Researcher: This site on bacterial inosine-5'-monophosphate dehydrogenase mixes exposed backbone, hydrophobic patches and charged side chains. How does a nanobody cover the greasy parts while satisfying the polar groups it buries?

The target is MKVKDFMTTNVAYVTPNTPVVEIAKIMKDKNVGSVPVLDGDKVVGIVTDRDIVLRDIAFGKNPNEVLAKDVMTVGVTTANPNMDIHDAARIMAEKQVRRLPVVENGRLVGMLAIGDIAVESKLADDAGEALSDISKPTHILYY

The starting nanobody is DVQLVESGGGLVQPGGSLRLSCAASESLANLGALAWYRQGPGEQRELVAVIVRSDSTIYADSVKGRFTISRDNAKNMVYLLMSNLRPEDTAVYYCNRGSRPPWGQGTQVTVSS

The two are predicted to dock like this:
Amino acid sequence: MKVKDFMTTNVAYVTPNTPVVEIAKIMKDKNVGSVPVLDGDKVVGIVTDRDIVLRDIAFGKNPNEVLAKDVMTVGVTTANPNMDIHDAARIMAEKQVRRLPVVENGRLVGMLAIGDIAVESKLADDAGEALSDISKPTHILYY
Amino acid sequence: DVQLVESGGGLVQPGGSLRLSCAASESLANLGALAWYRQGPGEQRELVAVIVRSDSTIYADSVKGRFTISRDNAKNMVYLLMSNLRPEDTAVYYCNRGSRPPWGQGTQVTVSS
């Protein structure tokens, strides 16, 4: 099975100039901990709830004025839609991420979440391993 | 967020059939994996069936050959057709997009003579 079989399409995203308050509303409304940042068609970063806490709130900055580009994580690891789903699960484990942007020809085409791959018993073993690594007290979840 | 509402449960006799339905609040075409789970009395929730975007299906061994998962993207519906039901199929059945909280209220299936 491939990433495209398990990914969500029509993904909510923001631009580099989107205020943090609007990103937080998306996180609440979609029940997600991270939101990709697109400049045109290209993924340029991802904003996590952790990014907002550490880079906006902890500094006492106004979320109406702080922008996605000011808090986002850059150098985002992505998957492609034709990638084998077990390879994507391995990437998520190695990179310590629960959500993986899916990119084809430089454009965001979907989002893969760790919960999406846990539904298949074979994939549940891979997802269980990734969740175990992420849950360790010394590990930092990047997104 | 996507809401998934289960229905179609009821009381059936052993060997009977039942079709469960799951109505989605957003287009199923945008979702990847869709699944049915069940939770029996005093038991943990267990995966029953999965359908993915390509319409490939996966079944728990305990239901393979008896249950059929399907979807209708035009109606935004996921179905679980249960045949040759047994008392051990008695459970609350849940529809979910993967294994993601929150869970719906589910629909009760009771198989009893």

Modeller: The structures and outcomes here all come from computation, not experiment. Numbering runs sequentially along each chain, without an antibody scheme, and each round modifies the parent, the best design so far.

Researcher: Binder Leu31 grazes target Met7, while Arg53 in CDR2 hydrogen-bonds to the target backbone at Lys4, Asp5 and Met7. Say we introduce L31I/R53Y. Gain, loss, or no real change?

Modeller: A large predicted loss, with no reliable pose. Losing arginine's side-chain hydrogen bonds may matter, but either substitution could be responsible.

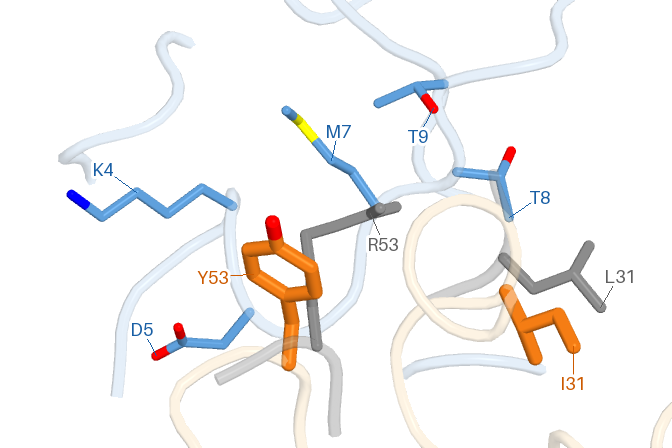
L31I/R53Y is shown with old side chains gray, new ones orange, and target Lys4, Asp5 and Met7 blue. The close-ups each come from a single predicted structure, whose polar contacts are dashed; the text follows the consensus of the predictions, so the two can differ.

Researcher: Gly32 in CDR1 shares a backbone hydrogen bond with target Met7. Would changing it and its neighbour, L31M/G32R, help or hurt?

Modeller: Hurt badly, by prediction. The binder has no dependable placement, perhaps because arginine cannot fit where glycine approaches the target.

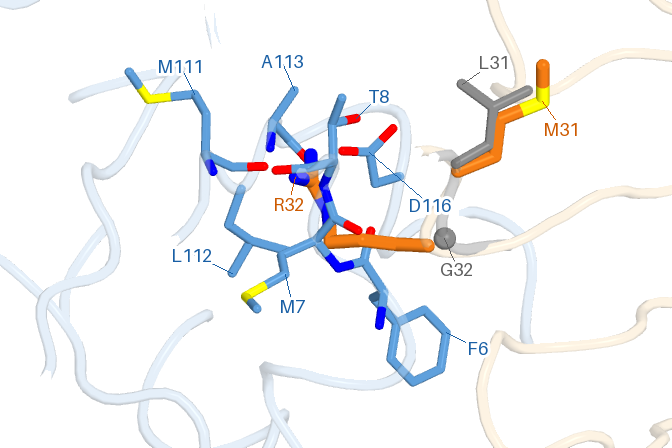
L31M/G32R is overlaid on the parent's pose near target Phe6, Met7 and Asp116.

Researcher: Arg97 in CDR3 hydrogen-bonds to target Thr8. What's the verdict on R53I/R97E, which also replaces the backbone-binding arginine?

Modeller: Unfavourable, with much weaker predicted binding and an uncertain pose. Both substitutions remove hydrogen-bond donors and positive charge, so their effects are entangled.

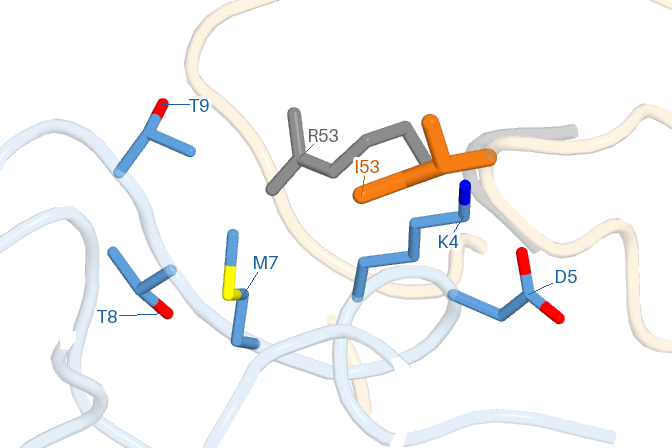
R53I appears beside target Lys4, Asp5 and Met7.

Researcher: Asn30 in CDR1 hydrogen-bonds to target Thr9 and rests against Asn10. Would N30Q be a gain or a loss?

Modeller: Neither one, as modelled. Glutamine keeps only the backbone pairing with Thr9, suggesting that asparagine's other contacts are dispensable.

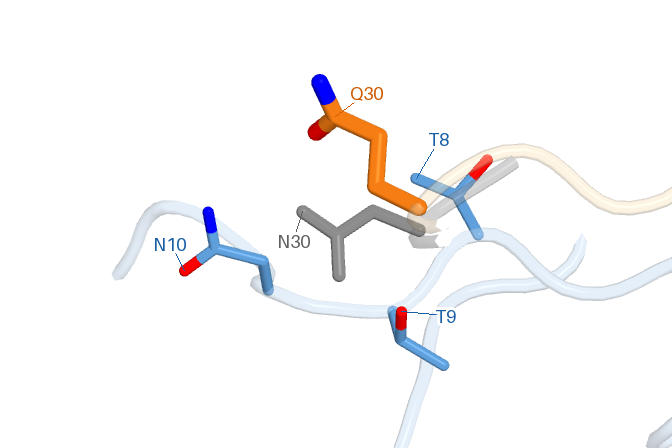
N30Q appears beside target Thr8, Thr9 and Asn10.

Researcher: Ile58 in CDR2 lies against target Met1 and Glu120. True or false: N30S/I58R, again changing the asparagine by target Thr9, boosts affinity.

Modeller: False; predicted affinity stays level. Ser30 keeps the backbone pairing, while Arg58 adds a salt bridge to Glu120 and reaches target Leu123. Gains and losses may cancel, or both may be small.

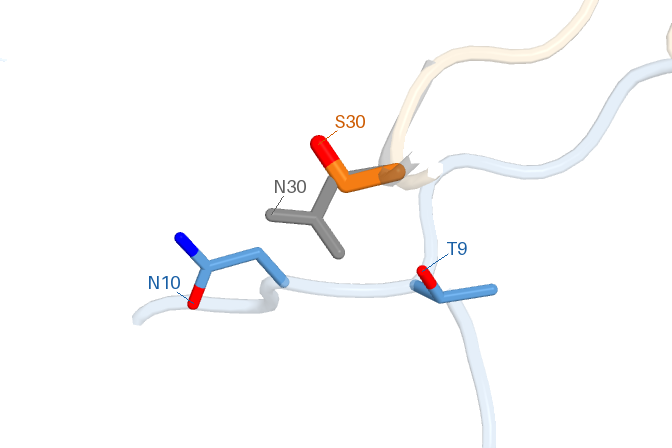
N30S is drawn with target Thr9 and Asn10.

Researcher: Binder Gly32 pairs with target Met7, and binder Ala33 touches target Phe6. Say we introduce G32V/A33M. Gain, loss, or no real change?

Modeller: A heavy computed loss, with no credible pose. This stretch of CDR1 probably lacks room for the added bulk.

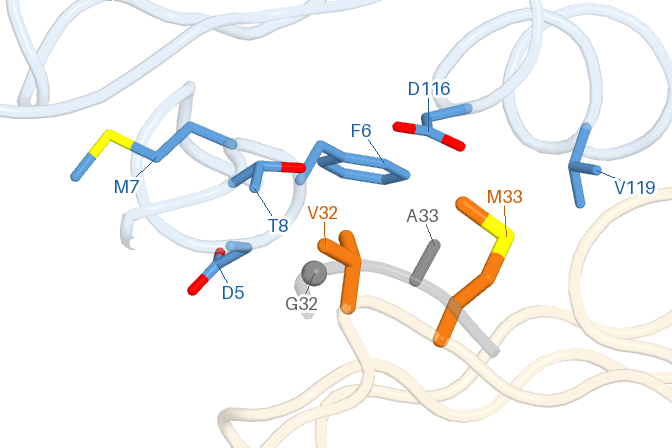
G32V/A33M appears near target Phe6, Met7 and Asp116.

Researcher: Ser99 in CDR3 pairs its backbone with target Gly115, and binder Asn30 still holds target Thr9. Would N30D/S99E help or hurt?

Modeller: Help, the predictions say, and this becomes the parent. Both backbone pairings survive, Asp30 hydrogen-bonds to target Asn10, and Glu99 forms a salt bridge with target Lys122. Either carboxylate could supply the benefit.

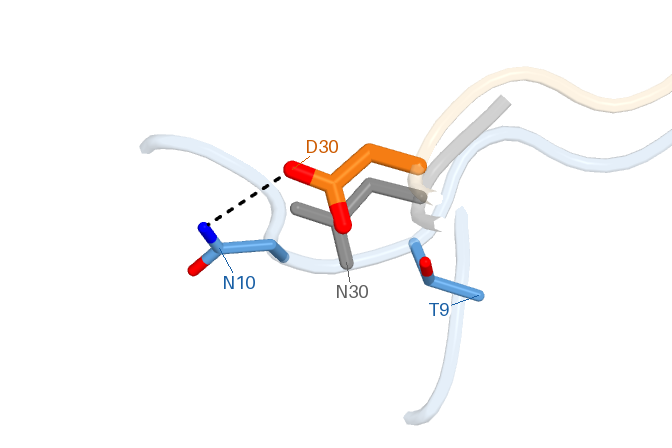
N30D is drawn with target Thr9 and Asn10.

Researcher: Binder Ser54 hydrogen-bonds to target Asp5. What's the verdict on S54G/E99R, which also replaces the glutamate facing Lys122?

Modeller: Neutral. Predicted binding is about unchanged, and the parent stays. Gly54 makes no lasting contact, while binder Arg99 keeps its bond to target Gly115 and touches Ala118. The Lys122 salt bridge therefore seems optional.

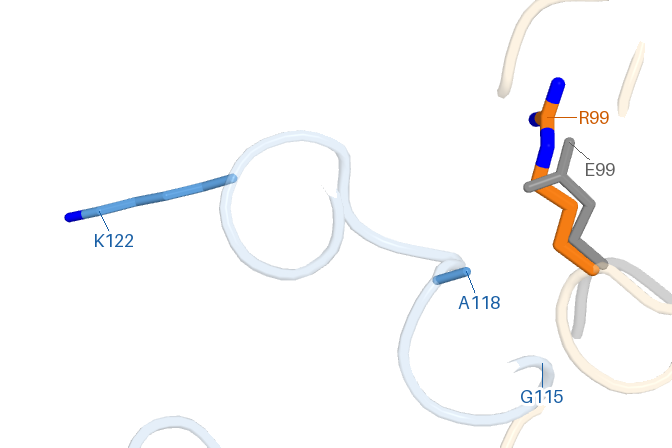
E99R appears among target Gly115, Ala118 and Lys122.

Researcher: Binder Asp30 contacts target Thr9 and Asn10, while Arg53 grips the target's backbone. Would D30N/R53D be a gain or a loss?

Modeller: A large predicted loss, without a trustworthy pose. Asparagine restores the starting residue, so suspicion falls on Asp53, whose side chain cannot donate hydrogen bonds and may repel target Asp5.

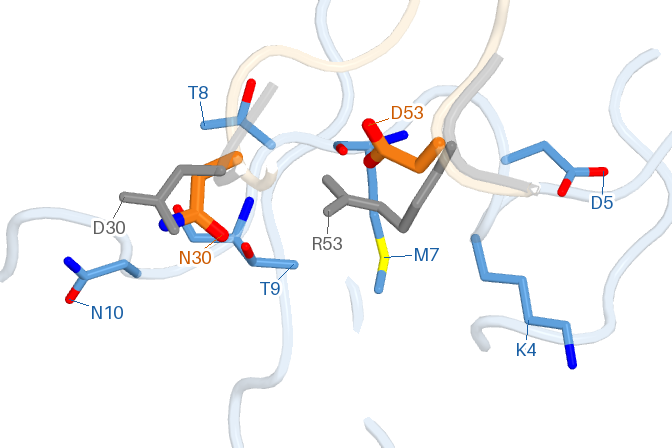
D30N/R53D is overlaid on the parent's pose near target Asp5, Met7, Thr9 and Asn10.

Researcher: Binder Val52 sits against target Met1, Asp5 and Phe6, and binder Ile58 against target Met1, Glu120 and Leu123. True or false: V52I/I58K boosts affinity.

Modeller: True, predicted affinity rises, and both carry forward. Ile52 keeps valine's partners, and Lys58 forms a salt bridge with Glu120, though binder Gly32, Ala33 and Ser54 lose contacts. Fuller packing may contribute, since the same bridge from Arg58 brings no net gain alongside N30S.

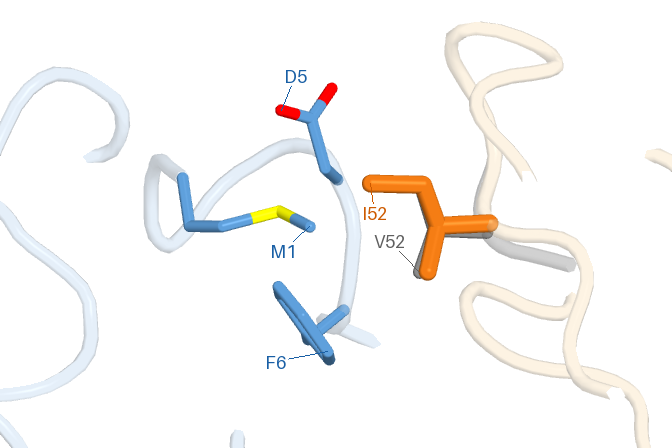
V52I is shown against target Met1, Asp5 and Phe6.

Researcher: Binder Asp30 hydrogen-bonds to target Thr9 and Asn10, and Pro102 in CDR3 only brushes target Asn31. Say we introduce D30Q/P102T. Gain, loss, or no real change?

Modeller: A predicted gain, giving a new parent. Gln30 keeps just its backbone pairing, Thr102 remains peripheral, and CDR3 loses salt bridges to target Lys122 and Asp116. Packing grows around target Asp116 and Glu120, but the contacts do not clearly explain the improvement.

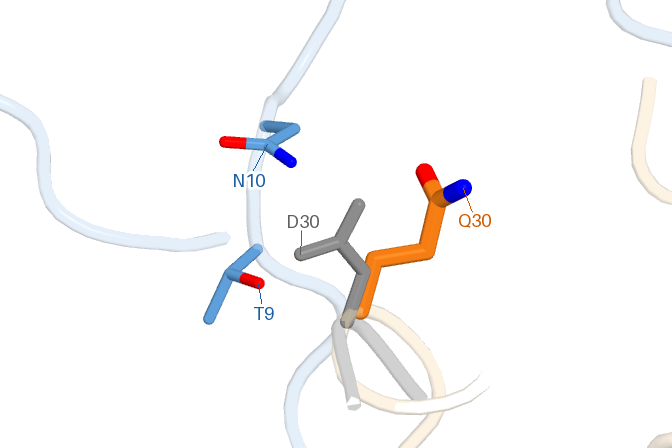
D30Q appears beside target Thr9 and Asn10.

Researcher: Binder Gly32 now skims target Asp5, Phe6 and Met7, while Arg100 in CDR3 leans on target Asn31 and Val32. Would G32S/R100S help or hurt?

Modeller: Hurt greatly, as computed, leaving no reliable pose. Even serine may crowd position 32, though the loss of arginine's packing could also be responsible.

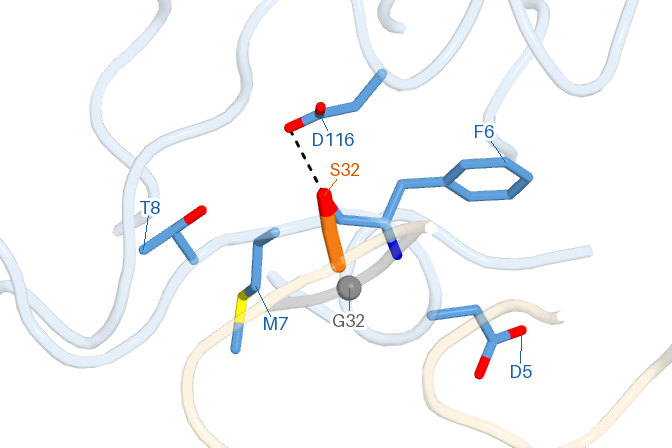
G32S is drawn near target Asp5, Phe6 and Met7.

Researcher: Binder Ile52 nestles against target Met1, Asp5 and Phe6. What's the verdict on I52K?

Modeller: Unfavourable, with far weaker predicted binding and no settled placement. Despite nearby acids, burying a charge against methionine and phenylalanine is probably too costly.

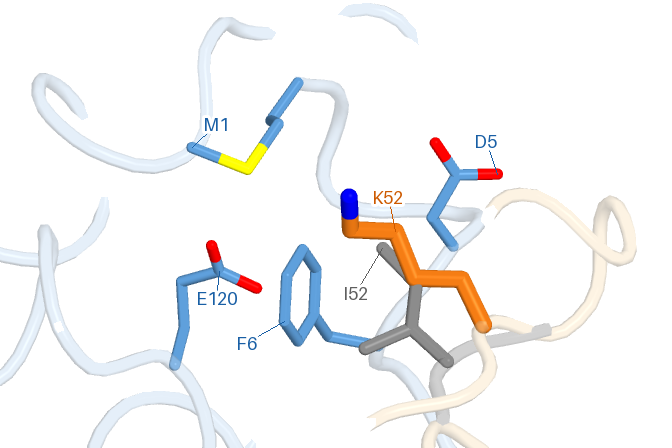
I52K appears among target Met1, Asp5, Phe6 and Glu120.

Researcher: Binder Leu34 has no consistent target contact. Would L34I/I52T, changing that same isoleucine, be a gain or a loss?

Modeller: A large modelled loss. Ile34 stays out of contact, and Thr52 touches target Met1 and Phe6 but no longer Asp5. A smaller, polar residue likely fills this patch poorly, though Ile34 could also disturb the nanobody itself.

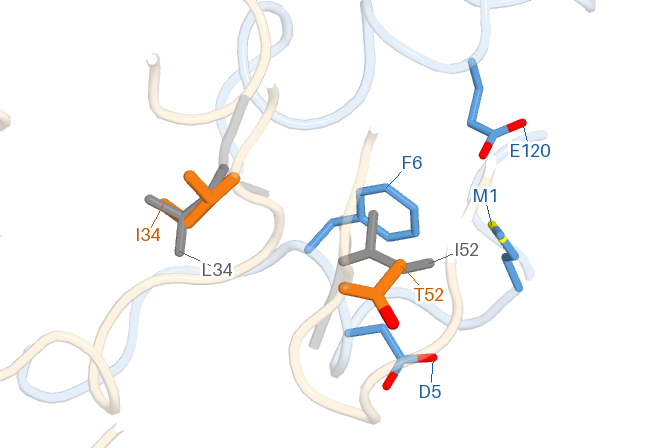
L34I/I52T is shown with target Met1, Asp5, Phe6 and Glu120.

Researcher: Binder Arg53 still bonds to the target backbone at Lys4, Asp5 and Met7. True or false: R53Q boosts affinity.

Modeller: True, computed affinity goes up, and Gln53 joins the parent. It keeps the Asp5 and Met7 bonds and packs against target Phe6, so a neutral hydrogen-bond donor apparently suffices. Elsewhere, binder Gln30 releases target Thr9, while binder Glu26 gains a salt bridge to target Lys30, which may contribute.

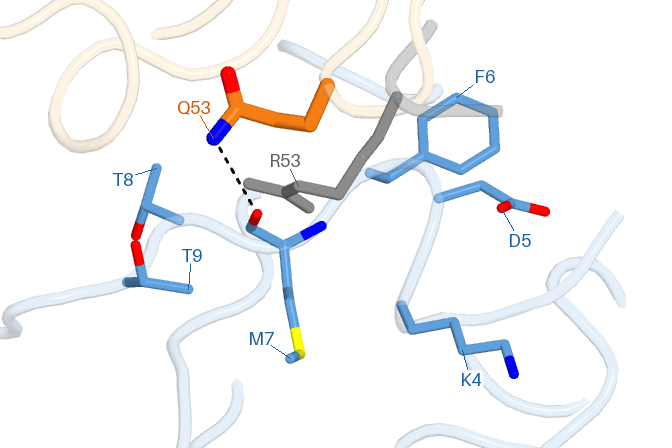
R53Q appears beside target Lys4, Asp5, Phe6 and Met7.

Researcher: Val50 in CDR2 contacts target Val119, Glu120 and Leu123, and binder Gly32 lightly meets target Phe6, Thr8 and Asp116. Say we introduce G32S/V50I. Gain, loss, or no real change?

Modeller: A steep predicted loss, with the pose unresolved. Crowding at position 32 is again plausible, although Ile50 could overfill its own spot.

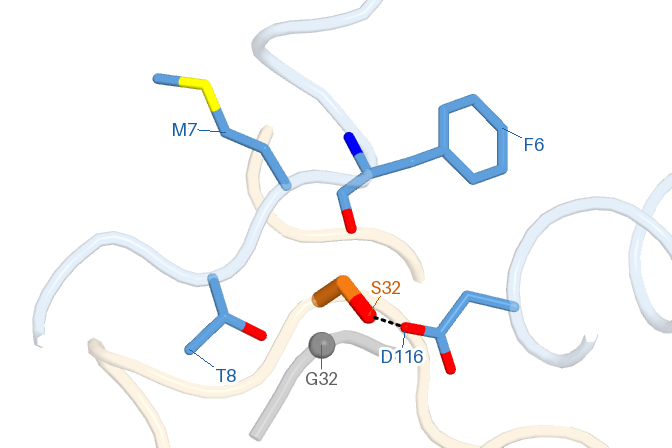
G32S is drawn near target Phe6, Met7, Thr8 and Asp116.

Researcher: Binder Ser54 now rests on target Asp5 and pairs with its backbone. Would S54H help or hurt?

Modeller: Hurt, by prediction. Histidine still touches Asp5 but loses the backbone bond, and binder Gln53 leaves target Phe6. The ring probably nudges the loop out of position.

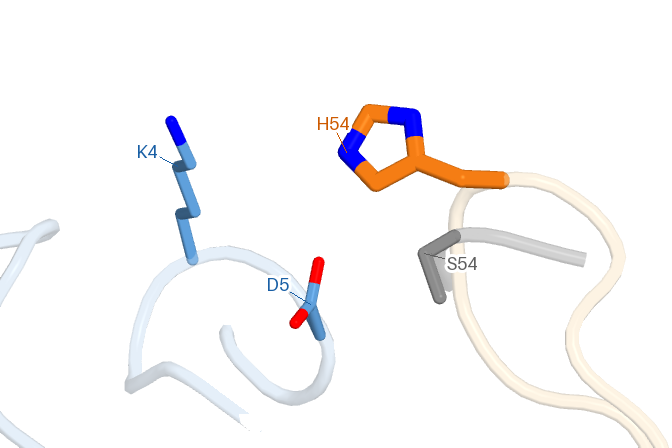
S54H appears beside target Lys4 and Asp5.

Researcher: Binder Lys58 bridges to target Glu120 and bonds to the backbone of Leu123, while Gly98 in CDR3 grazes target Gly115, Asp116 and Val119. What's the verdict on K58N/G98L?

Modeller: Unfavourable, with much weaker expected binding and no dependable pose. Asparagine cannot form the salt bridge, and leucine may collide with the target helix; either could explain it.

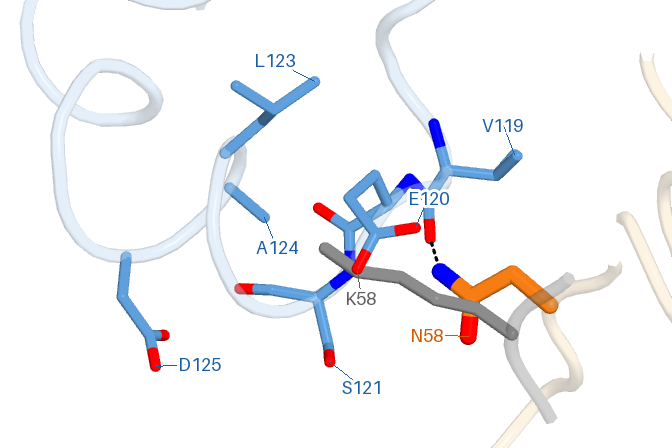
K58N is shown near target Val119, Glu120 and Leu123.

Researcher: Which design comes out best overall?

Modeller: The one carrying N30Q/V52I/R53Q/I58K/S99E/P102T, which has a confidently modelled interface and is predicted to be far better than the start.

Its sequence is DVQLVESGGGLVQPGGSLRLSCAASESLAQLGALAWYRQGPGEQRELVAVIIQSDSTKYADSVKGRFTISRDNAKNMVYLLMSNLRPEDTAVYYCNRGERPTWGQGTQVTVSS

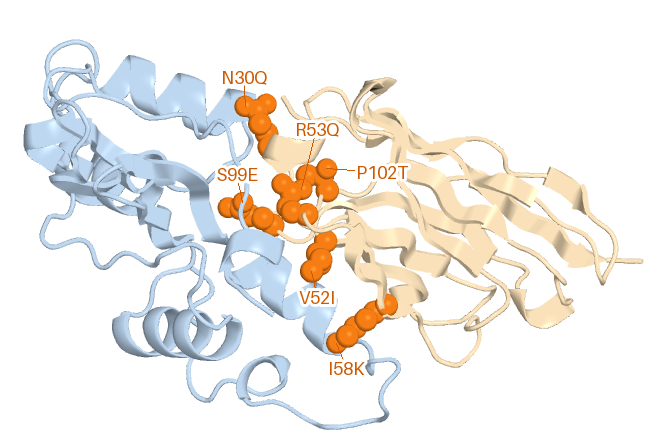
The whole final complex has the target pale blue, the binder pale orange, and side chains differing from the start as orange spheres.

Researcher: So what does this target want from a binder?

Modeller: The predictions favour a CDR2 that follows the target's backbone around Asp5, Phe6 and Met7, with hydrophobic isoleucine at 52, hydrogen-bonding glutamine at 53 and small serine at 54. Binder Leu47 and Val50 cover target Val119 and Leu123, while lysine at 58 complements target Glu120. In CDR3, Glu99 and Arg100 pair with target Arg99 and Asp49 respectively, although their partners shift between designs. Binder position 30 accepts several polar residues.

The predictions argue against lysine, and probably threonine, at 52, and against histidine at 54. They also favour keeping binder Gly32 and Gly98 and avoiding tyrosine, isoleucine or aspartate at 53, though that evidence comes only from paired substitutions.